Binding this site on the YdhG-like domain-containing protein from Cohaesibacter posed a problem of mixed chemistry. Its strands and loops placed lysines and arginines among aromatic rings, prolines and polar backbone groups, so a binder had to accommodate both charged and nonpolar surface. Every complex described here was modelled, and every binding outcome is a prediction drawn from those models rather than a measurement.

Target sequence: MTQSLDKMSKDVEAAFAAFPDPARMALLTVRRWIHEIAGARSDVGAIHEEVKWGQPSFATRPKTGCPIRLGMPKDGRSAALYVPCQSKLIAQLREHYDASPPANWQFEGKRAIHFDPTKPLPETELRHAITLGLTYYSAKRD

Starting design, a 66-residue minibinder: SREAYRQRLAEEIIAYIRRNHPGASDFLEIGNIVDDYLYERGLPDEAESFDDSIGEEIVARLAASQ

In silico complex, binder last:
């Protein structure tokens, strides 16, 4: 299940290249996790990468999940993972991690997880958030 | 028509941003606001499937109002 970063379209490649280090490397790591999770799960559609608003955007085809975007908040220092604000993902994650929040993890509103790219990434927790996003529509929500 | 719908949606979003996020000019910030607008109003298909031309149009029109 090798995910090749060499397979990015030129537009997606340029969007990642526009992020300064260390954010670029952290966001490329998160990109790798998105592809790893999608490739390992039969309930996740194929990843379609594109650029939305200058941000790498990851959709599933067929639509098993909601879109995930990667970017930097206005502060110019954090890296971020974004999900749609109408989703219940951020609320679910806040509730799940309430008693034991990850060290490098800040929720913003209903749509964002911010993390410091100069510190060790909260890999388990980010993979959890990615999994919830990529299975958002294929998971039971009745 | 689809183009007329896109124009009306863009106008509504621009008016919303001017009213609720005055001074927003950063492309990434505006993108987050547009996403929030569409999802909160029950338009997930538009948020997930609109091409970037509506976003570029919104940013350009907000910039022109300086």
């Amino acid at each position: 299940m090798t995910q090749s970063l060499d397979k990015m379209s030129k537009d997606v490649e340029a969007a990642f290249a526009a992020f300064p280090d260390p954010a670029r490397m952290a966001l490329l790591t998160v990109r790798r996790w998105i592809h790893e999770i999608a490739g390992a799960r039969s309930d996740v559609g194929a990843i379609h990468e594109e650029v939305k608003w200058g941000q790498p955007s990851f959709a599933t085809r067929p639509k098993t999940g909601c879109p995930i975007r990667l970017g930097m908040p206005k502060d110019g220092r954090s890296a971020a993972l974004y999900v749609p604000c109408q989703s219940k993902l951020i609320a679910q994650l806040r509730e799940h991690y309430d008693a034991s929040p990850p060290a490098n993890w800040q929720f913003e509103g209903k749509r964002a997880i911010h993390f410091d790219p100069t510190k060790p990434l909260p890999e388990t927790e980010l993979r959890h958030a990615i999994t919830l996003g990529l299975t958002y529509y294929s998971a039971k929500r009745d | 028509s689809r183009e007329a719908y896109r124009q009306r949606l863009a106008e509504e979003i621009i008016a919303y941003i001017r009213r609720n996020h005055p001074g927003a000019s950063d492309f990434l910030e505006i993108g987050n606001i547009v996403d929030d607008y569409l999802y909160e109003r029950g338009l997930p298909d538009e948020a997930e499937s609109f091409d970037d031309s509506i976003g570029e149009e919104i940013v350009a029109r907000l910039a022109a109002s300086q």

At the start, the binder's second helix made most of the contacts. Its F27, I30 and V34 lay against target W53, D35 paired with target R69, N32 and D36 engaged target R111, and Y39 rested on target P84 and Q86. Binder helix 3 and the following loop reached target K52, K63 and P67. Each round made one substitution in the parent, the best design up to that point, and was judged against it.

Round 1 tried G31->L in binder helix 2, and the calculation disfavored it. The glycine had only grazed target W53, and the leucine variant could not be placed with confidence. A glycine facing a ring can leave room for close approach, which a branched side chain may have obstructed.

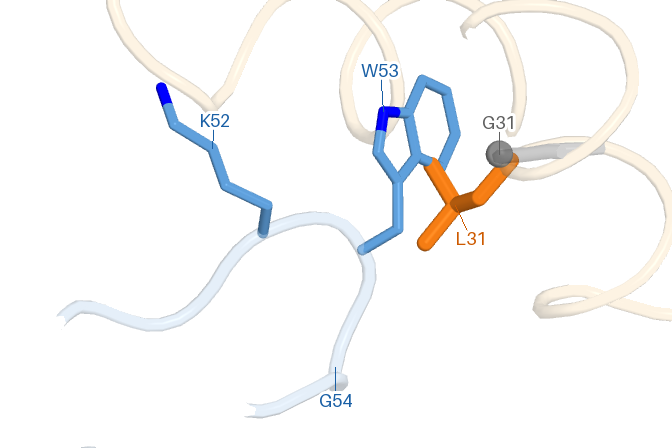
G31->L laid onto the parent's pose near target K52, W53 and G54, with the old side chain gray, the new one orange and target residues blue. The close-ups each come from a single predicted structure, whose polar contacts are dashed; the text goes by what most predictions agree on, which may be fewer bonds.

In round 2, L28->R in the same helix gave a predicted gain. Leucine had rested against target Q55, whereas arginine hydrogen-bonded to the backbone of target G54. A long hydrogen-bond donor probably suited this polar edge better than a hydrocarbon did. The variant became the parent.

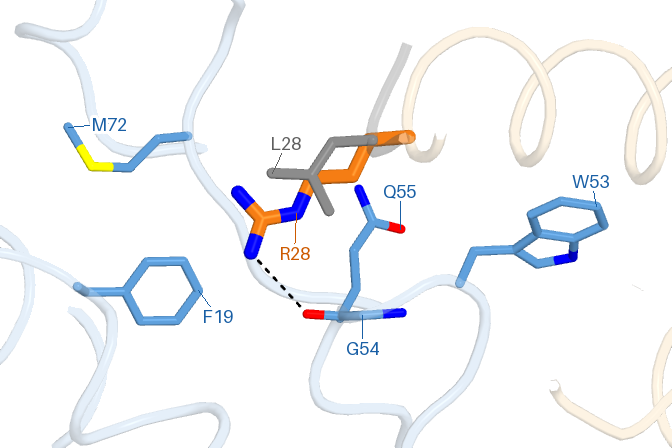
L28->R with target F19, W53, G54, Q55 and M72.

Round 3, S49->Y in binder helix 3, left the prediction about level. Serine had brushed target K52, and tyrosine found no lasting partner. Elsewhere, binder P44 met target Q86 and binder D52 engaged target W53 and G54, while binder Y39 and E48 lost their packing on target P84 and P67, respectively. These changes may have offset each other, and the parent was retained.

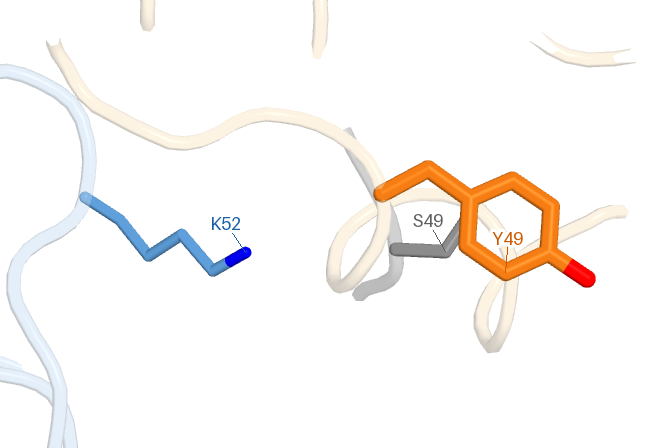
S49->Y beside target K52.

Round 4 introduced G55->F in binder helix 4, with a large predicted loss. This glycine had also been in light contact with target W53, and no reliable pose emerged with phenylalanine. There may have been too little space for a ring.

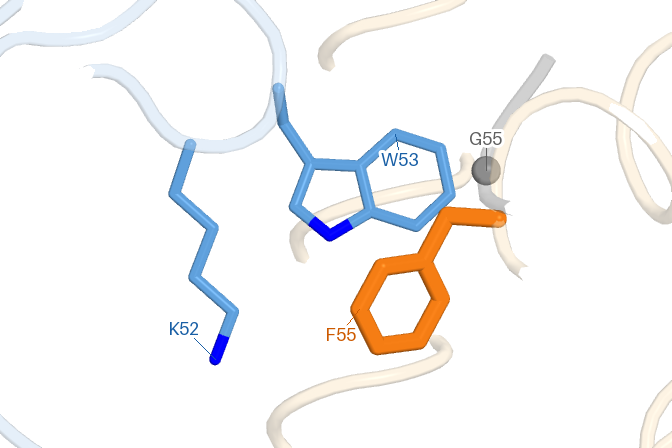
G55->F with target K52 and W53.

G55->W, in round 5, was also disfavored by the calculation, though less severely. The glycine's slight contact with target W53 again gave way to an uncertain pose. Both results were consistent with crowding, but size alone did not explain why the larger ring cost less.

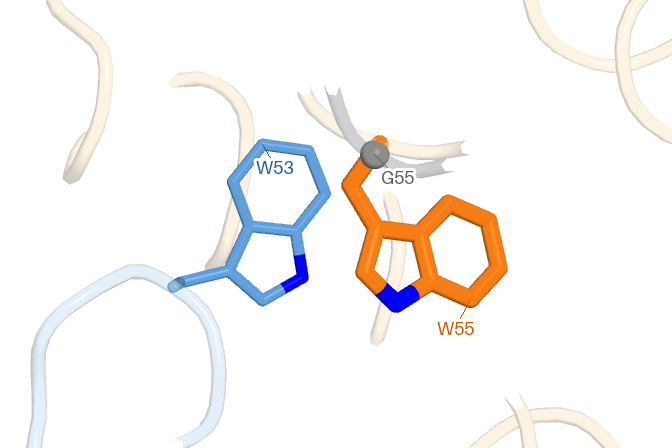
G55->W next to target W53.

With E48->W in binder helix 3, round 6 saw the modelled interface deteriorate sharply. The glutamate had formed a salt bridge with target K63, lain against target P67 and made a backbone hydrogen bond to target K52. The tryptophan variant had no dependable pose, plausibly because it both removed the charge and added bulk.

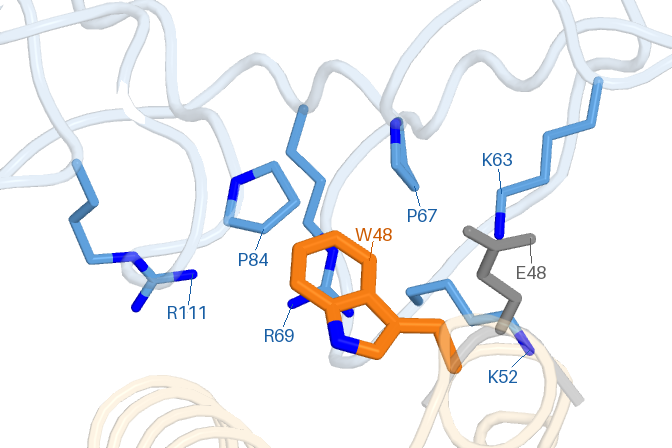
E48->W among target K52, K63, P67, R69, P84 and R111.

Round 7 tested D45->N, also in helix 3, and the predicted effect was neutral. The aspartate's salt bridge to target K63 dwindled to a faint contact with the amide. That ion pair seemed dispensable, perhaps because binder E48 paired with the same lysine. The parent stayed as it was.

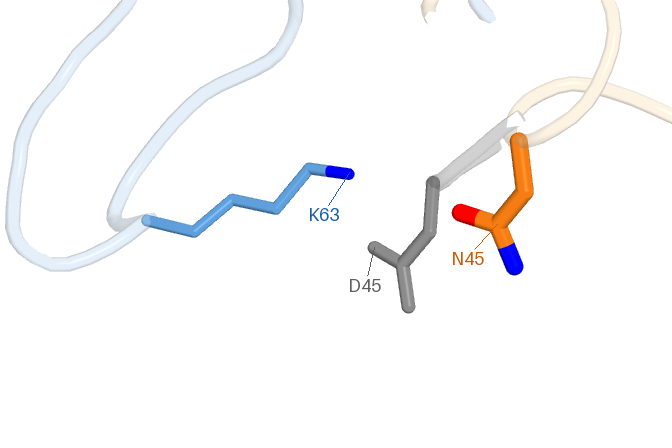
D45->N beside target K63.

In round 8, D35->N in binder helix 2 was strongly favored by the calculation. Aspartate had formed a salt bridge with target R69, while asparagine only skimmed R69 and target W53. Binder F27 also gained packing against target G54. The contacts did not readily explain so large a gain. One possibility was that stripping water from a carboxylate here cost more than the ion pair returned, a penalty that a neutral amide would ease. This variant became the parent.

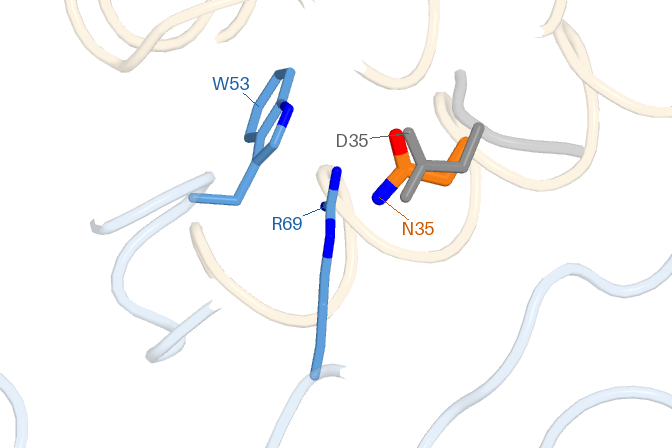
D35->N with target W53 and R69.

Round 9 made N32->D, a turn away on the same helix, and the predicted effect was strongly negative. Asparagine had hydrogen-bonded to target Q55 and fitted against target Y82 and R111. Aspartate stayed against R111 and formed a salt bridge with it, but lost Q55 and Y82. The amide, which can donate as well as accept hydrogen bonds, apparently served this cluster better than a charge.

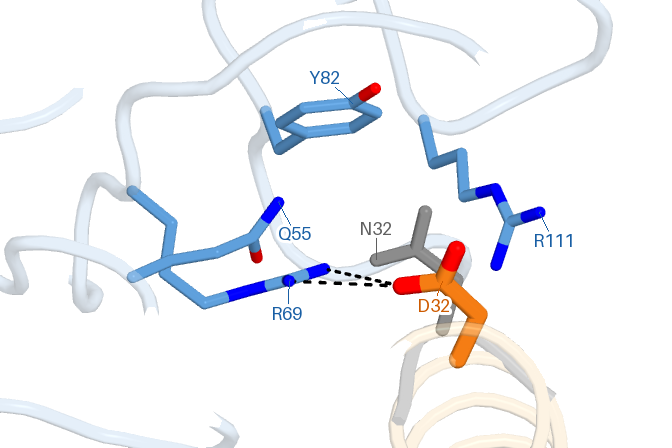
N32->D among target Q55, R69, Y82 and R111.

A large predicted loss followed N35->A in round 10. Binder N35 had lightly touched target W53 and R69, and alanine kept only the marginal contact with R69. Removing the charge was therefore unlikely to be the whole story at this position. The amide's size or polarity seemed to matter more than its sparse contacts suggested.

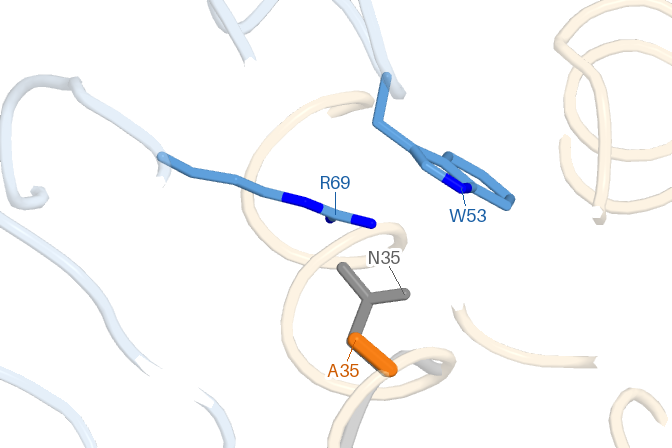
N35->A with target W53 and R69.

Round 11, D51->E in the binder loop after helix 3, made no appreciable difference to the prediction. Aspartate had just reached target K52, and the longer glutamate held no consistent contact. Binder F50 settled against target W53, while binder F27 left target G54 and binder E48 lost its backbone hydrogen bond to target K52. The substitution was not kept.

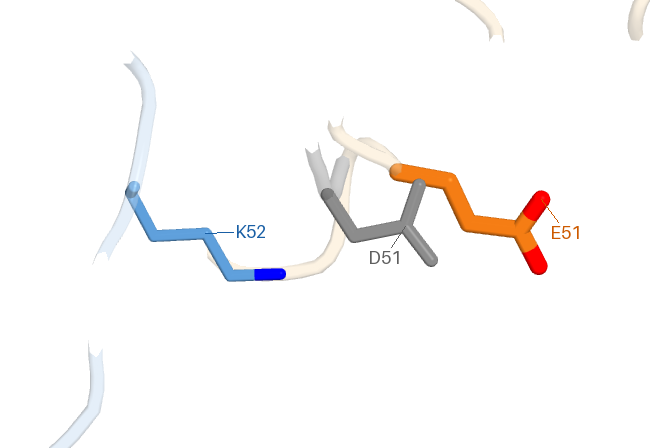
D51->E near target K52.

The modelled interface deteriorated greatly in round 12, with F50->D in the same binder loop. Phenylalanine had made a backbone hydrogen bond to target K52, and the aspartate variant yielded no trustworthy pose. Any of these side chains leaves that backbone available, so the ring may have been supporting the loop's position.

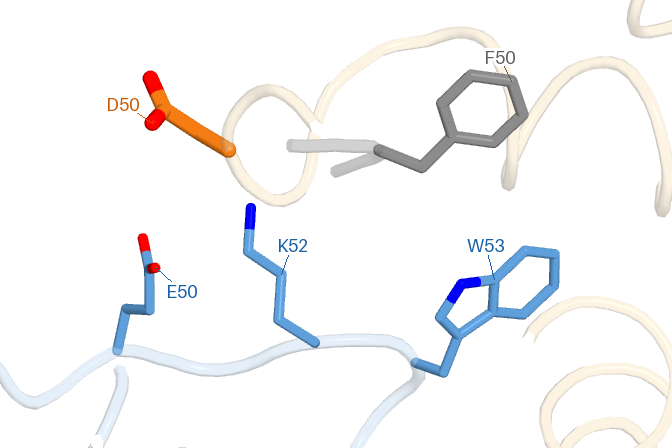
F50->D laid onto the parent's pose, with target E50, K52 and W53.

Round 13 tried F50->E and likewise produced a large predicted loss. Where the parent had its backbone bond to target K52, this variant could not be confidently positioned. Extra length did not rescue the acid, and either carboxylate may have been unwelcome near the target's own E50 and the ring of its W53.

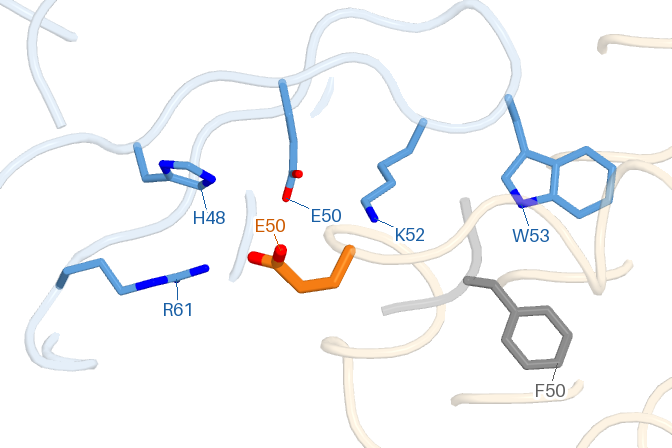
F50->E laid onto the parent's pose, with target H48, E50, K52, W53 and R61.

For D51->P, in round 14, the predicted effect was positive. Proline gave up the aspartate's slight contact with target K52 and made no persistent one of its own. Binder F50 gained packing on target W53, while the contact of binder F27 with target G54 and the backbone bond from binder E48 to target K52 disappeared. Glutamate had caused the same changes without a gain, so they did not account for the result. Proline restricts backbone rotation and may have held the loop in a useful shape. It was carried into the new parent.

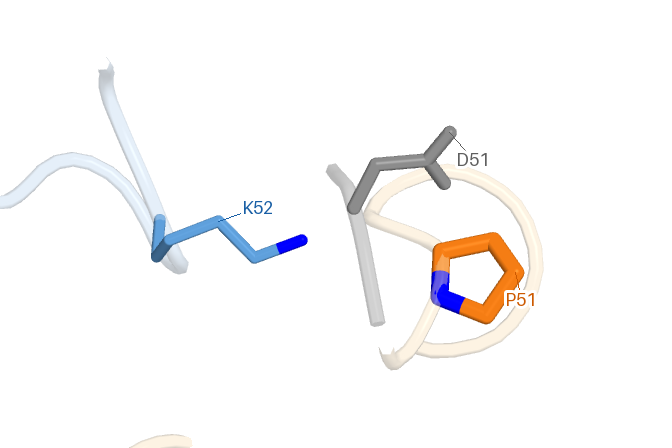
D51->P near target K52.

In round 15, the calculation heavily disfavored N32->A. In this parent, binder N32 hydrogen-bonded to target Q55 and R69 and lay against target Y82 and R111. Alanine scarcely reached R111, and binder D36 also lost its packing on that arginine. Together with the aspartate result, this pointed to a need for the amide's particular shape and hydrogen bonding.

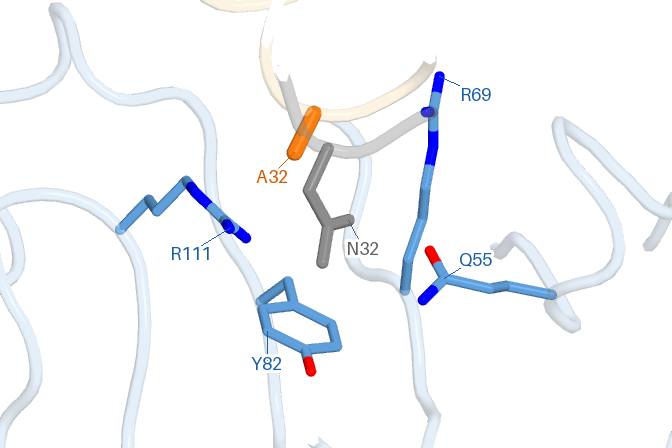
N32->A among target Q55, R69, Y82 and R111.

Round 16 reversed a charge with R28->E, at a predicted loss. Arginine had lain along target Q55 and hydrogen-bonded to the backbone of target G54. Glutamate touched both residues but, like the original leucine, lacked that bond. Neither side chain can ordinarily donate to a backbone carbonyl, which may explain the preference for arginine.

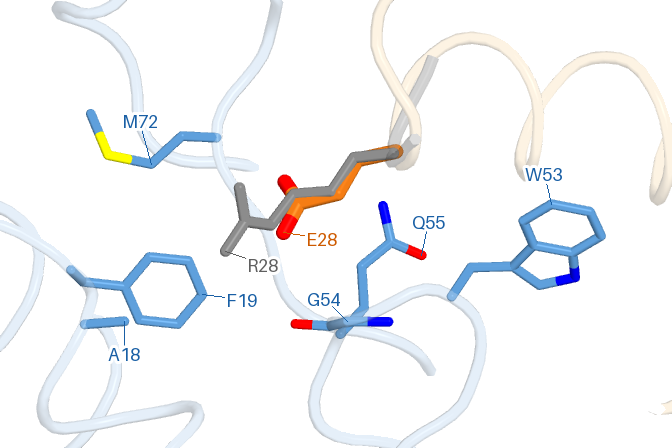
R28->E with target A18, F19, W53, G54, Q55 and M72.

Y39->R in binder helix 2 brought a large predicted loss in round 17. Tyrosine had covered target P84 and Q86, whereas arginine made no stable contact. The pose shifted, separating binder N32 from target Y82 and binder E40 from target C85. A flat ring against proline had probably steadied this end of the helix in a way that a flexible cation could not.

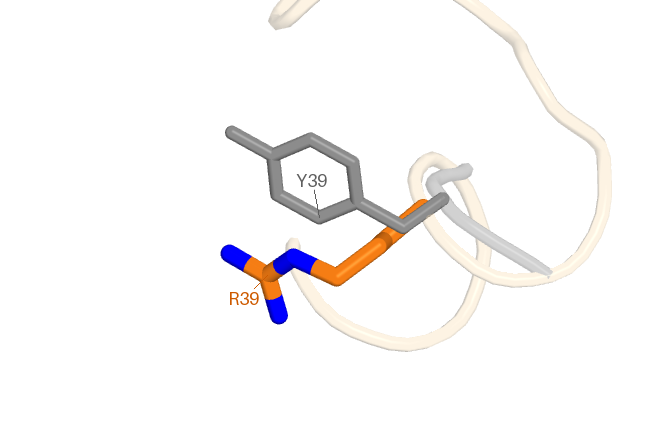
Y39->R with the old binder laid onto the new pose, where no target residue was close enough to be drawn.

Round 18 made F50->A, and the modelled interface deteriorated. Phenylalanine had packed against target W53 and kept its backbone bond to target K52, while alanine merely grazed W53. Binder I30 and D52 also lost, respectively, packing and a backbone hydrogen bond with W53. In exchange, binder F27 regained target G54, binder E48 regained its backbone bond to target K52, and binder E40 paired with target K110. These did not compensate, suggesting that the ring helped organize the binder around W53.

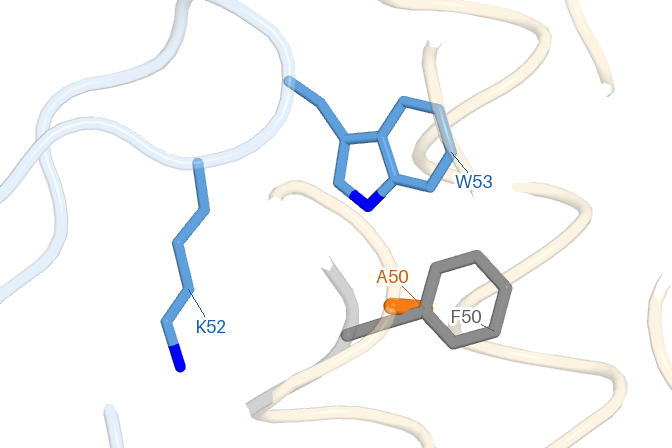
F50->A with target K52 and W53.

The best design overall came from round 14 and carried L28->R, D35->N and D51->P. The calculation favored it strongly over the start, and its predicted interface was confident.

Final sequence: SREAYRQRLAEEIIAYIRRNHPGASDFREIGNIVNDYLYERGLPDEAESFPDSIGEEIVARLAASQ

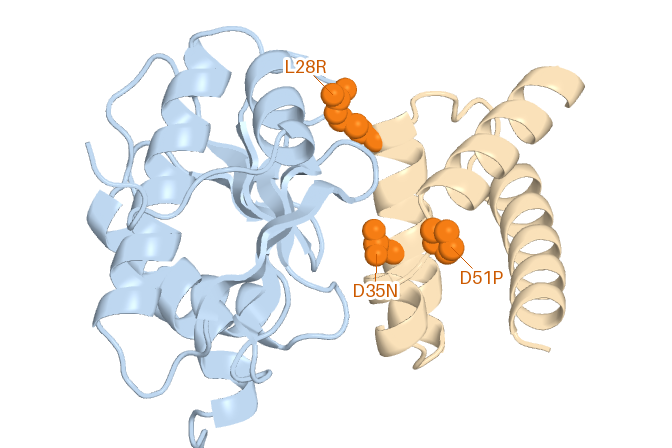
The whole final complex, with the target pale blue, the binder pale orange and the side chains that differ from the start as orange spheres.

For this target, the predictions favored nonpolar packing around its W53, supplied by binder F27, I30, V34 and F50, although only F50 among these was varied. They favored glycine over the bulky residues tried at binder positions 31 and 55, and proline at loop position 51. Along binder helix 2, they preferred arginine at 28 to reach the target G54 backbone, asparagine at 32 for target Q55, R69, Y82 and R111, asparagine at 35, and tyrosine at 39 against target P84 and Q86.

Acids were useful only selectively. The models preferred keeping binder E48 beside target K63 and P67 and were indifferent to the charge at binder 45, while the salt bridges from binder E29 to target K74 and binder D36 to target R111 went untested. The predictions argued against acids at binder 28, 32, 35 and 50, alanine at 32, 35 and 50, arginine at 39 and tryptophan at 48. Despite the site's many positive charges, they favored neutral amides at binder 32 and 35 even where an acid could form a salt bridge.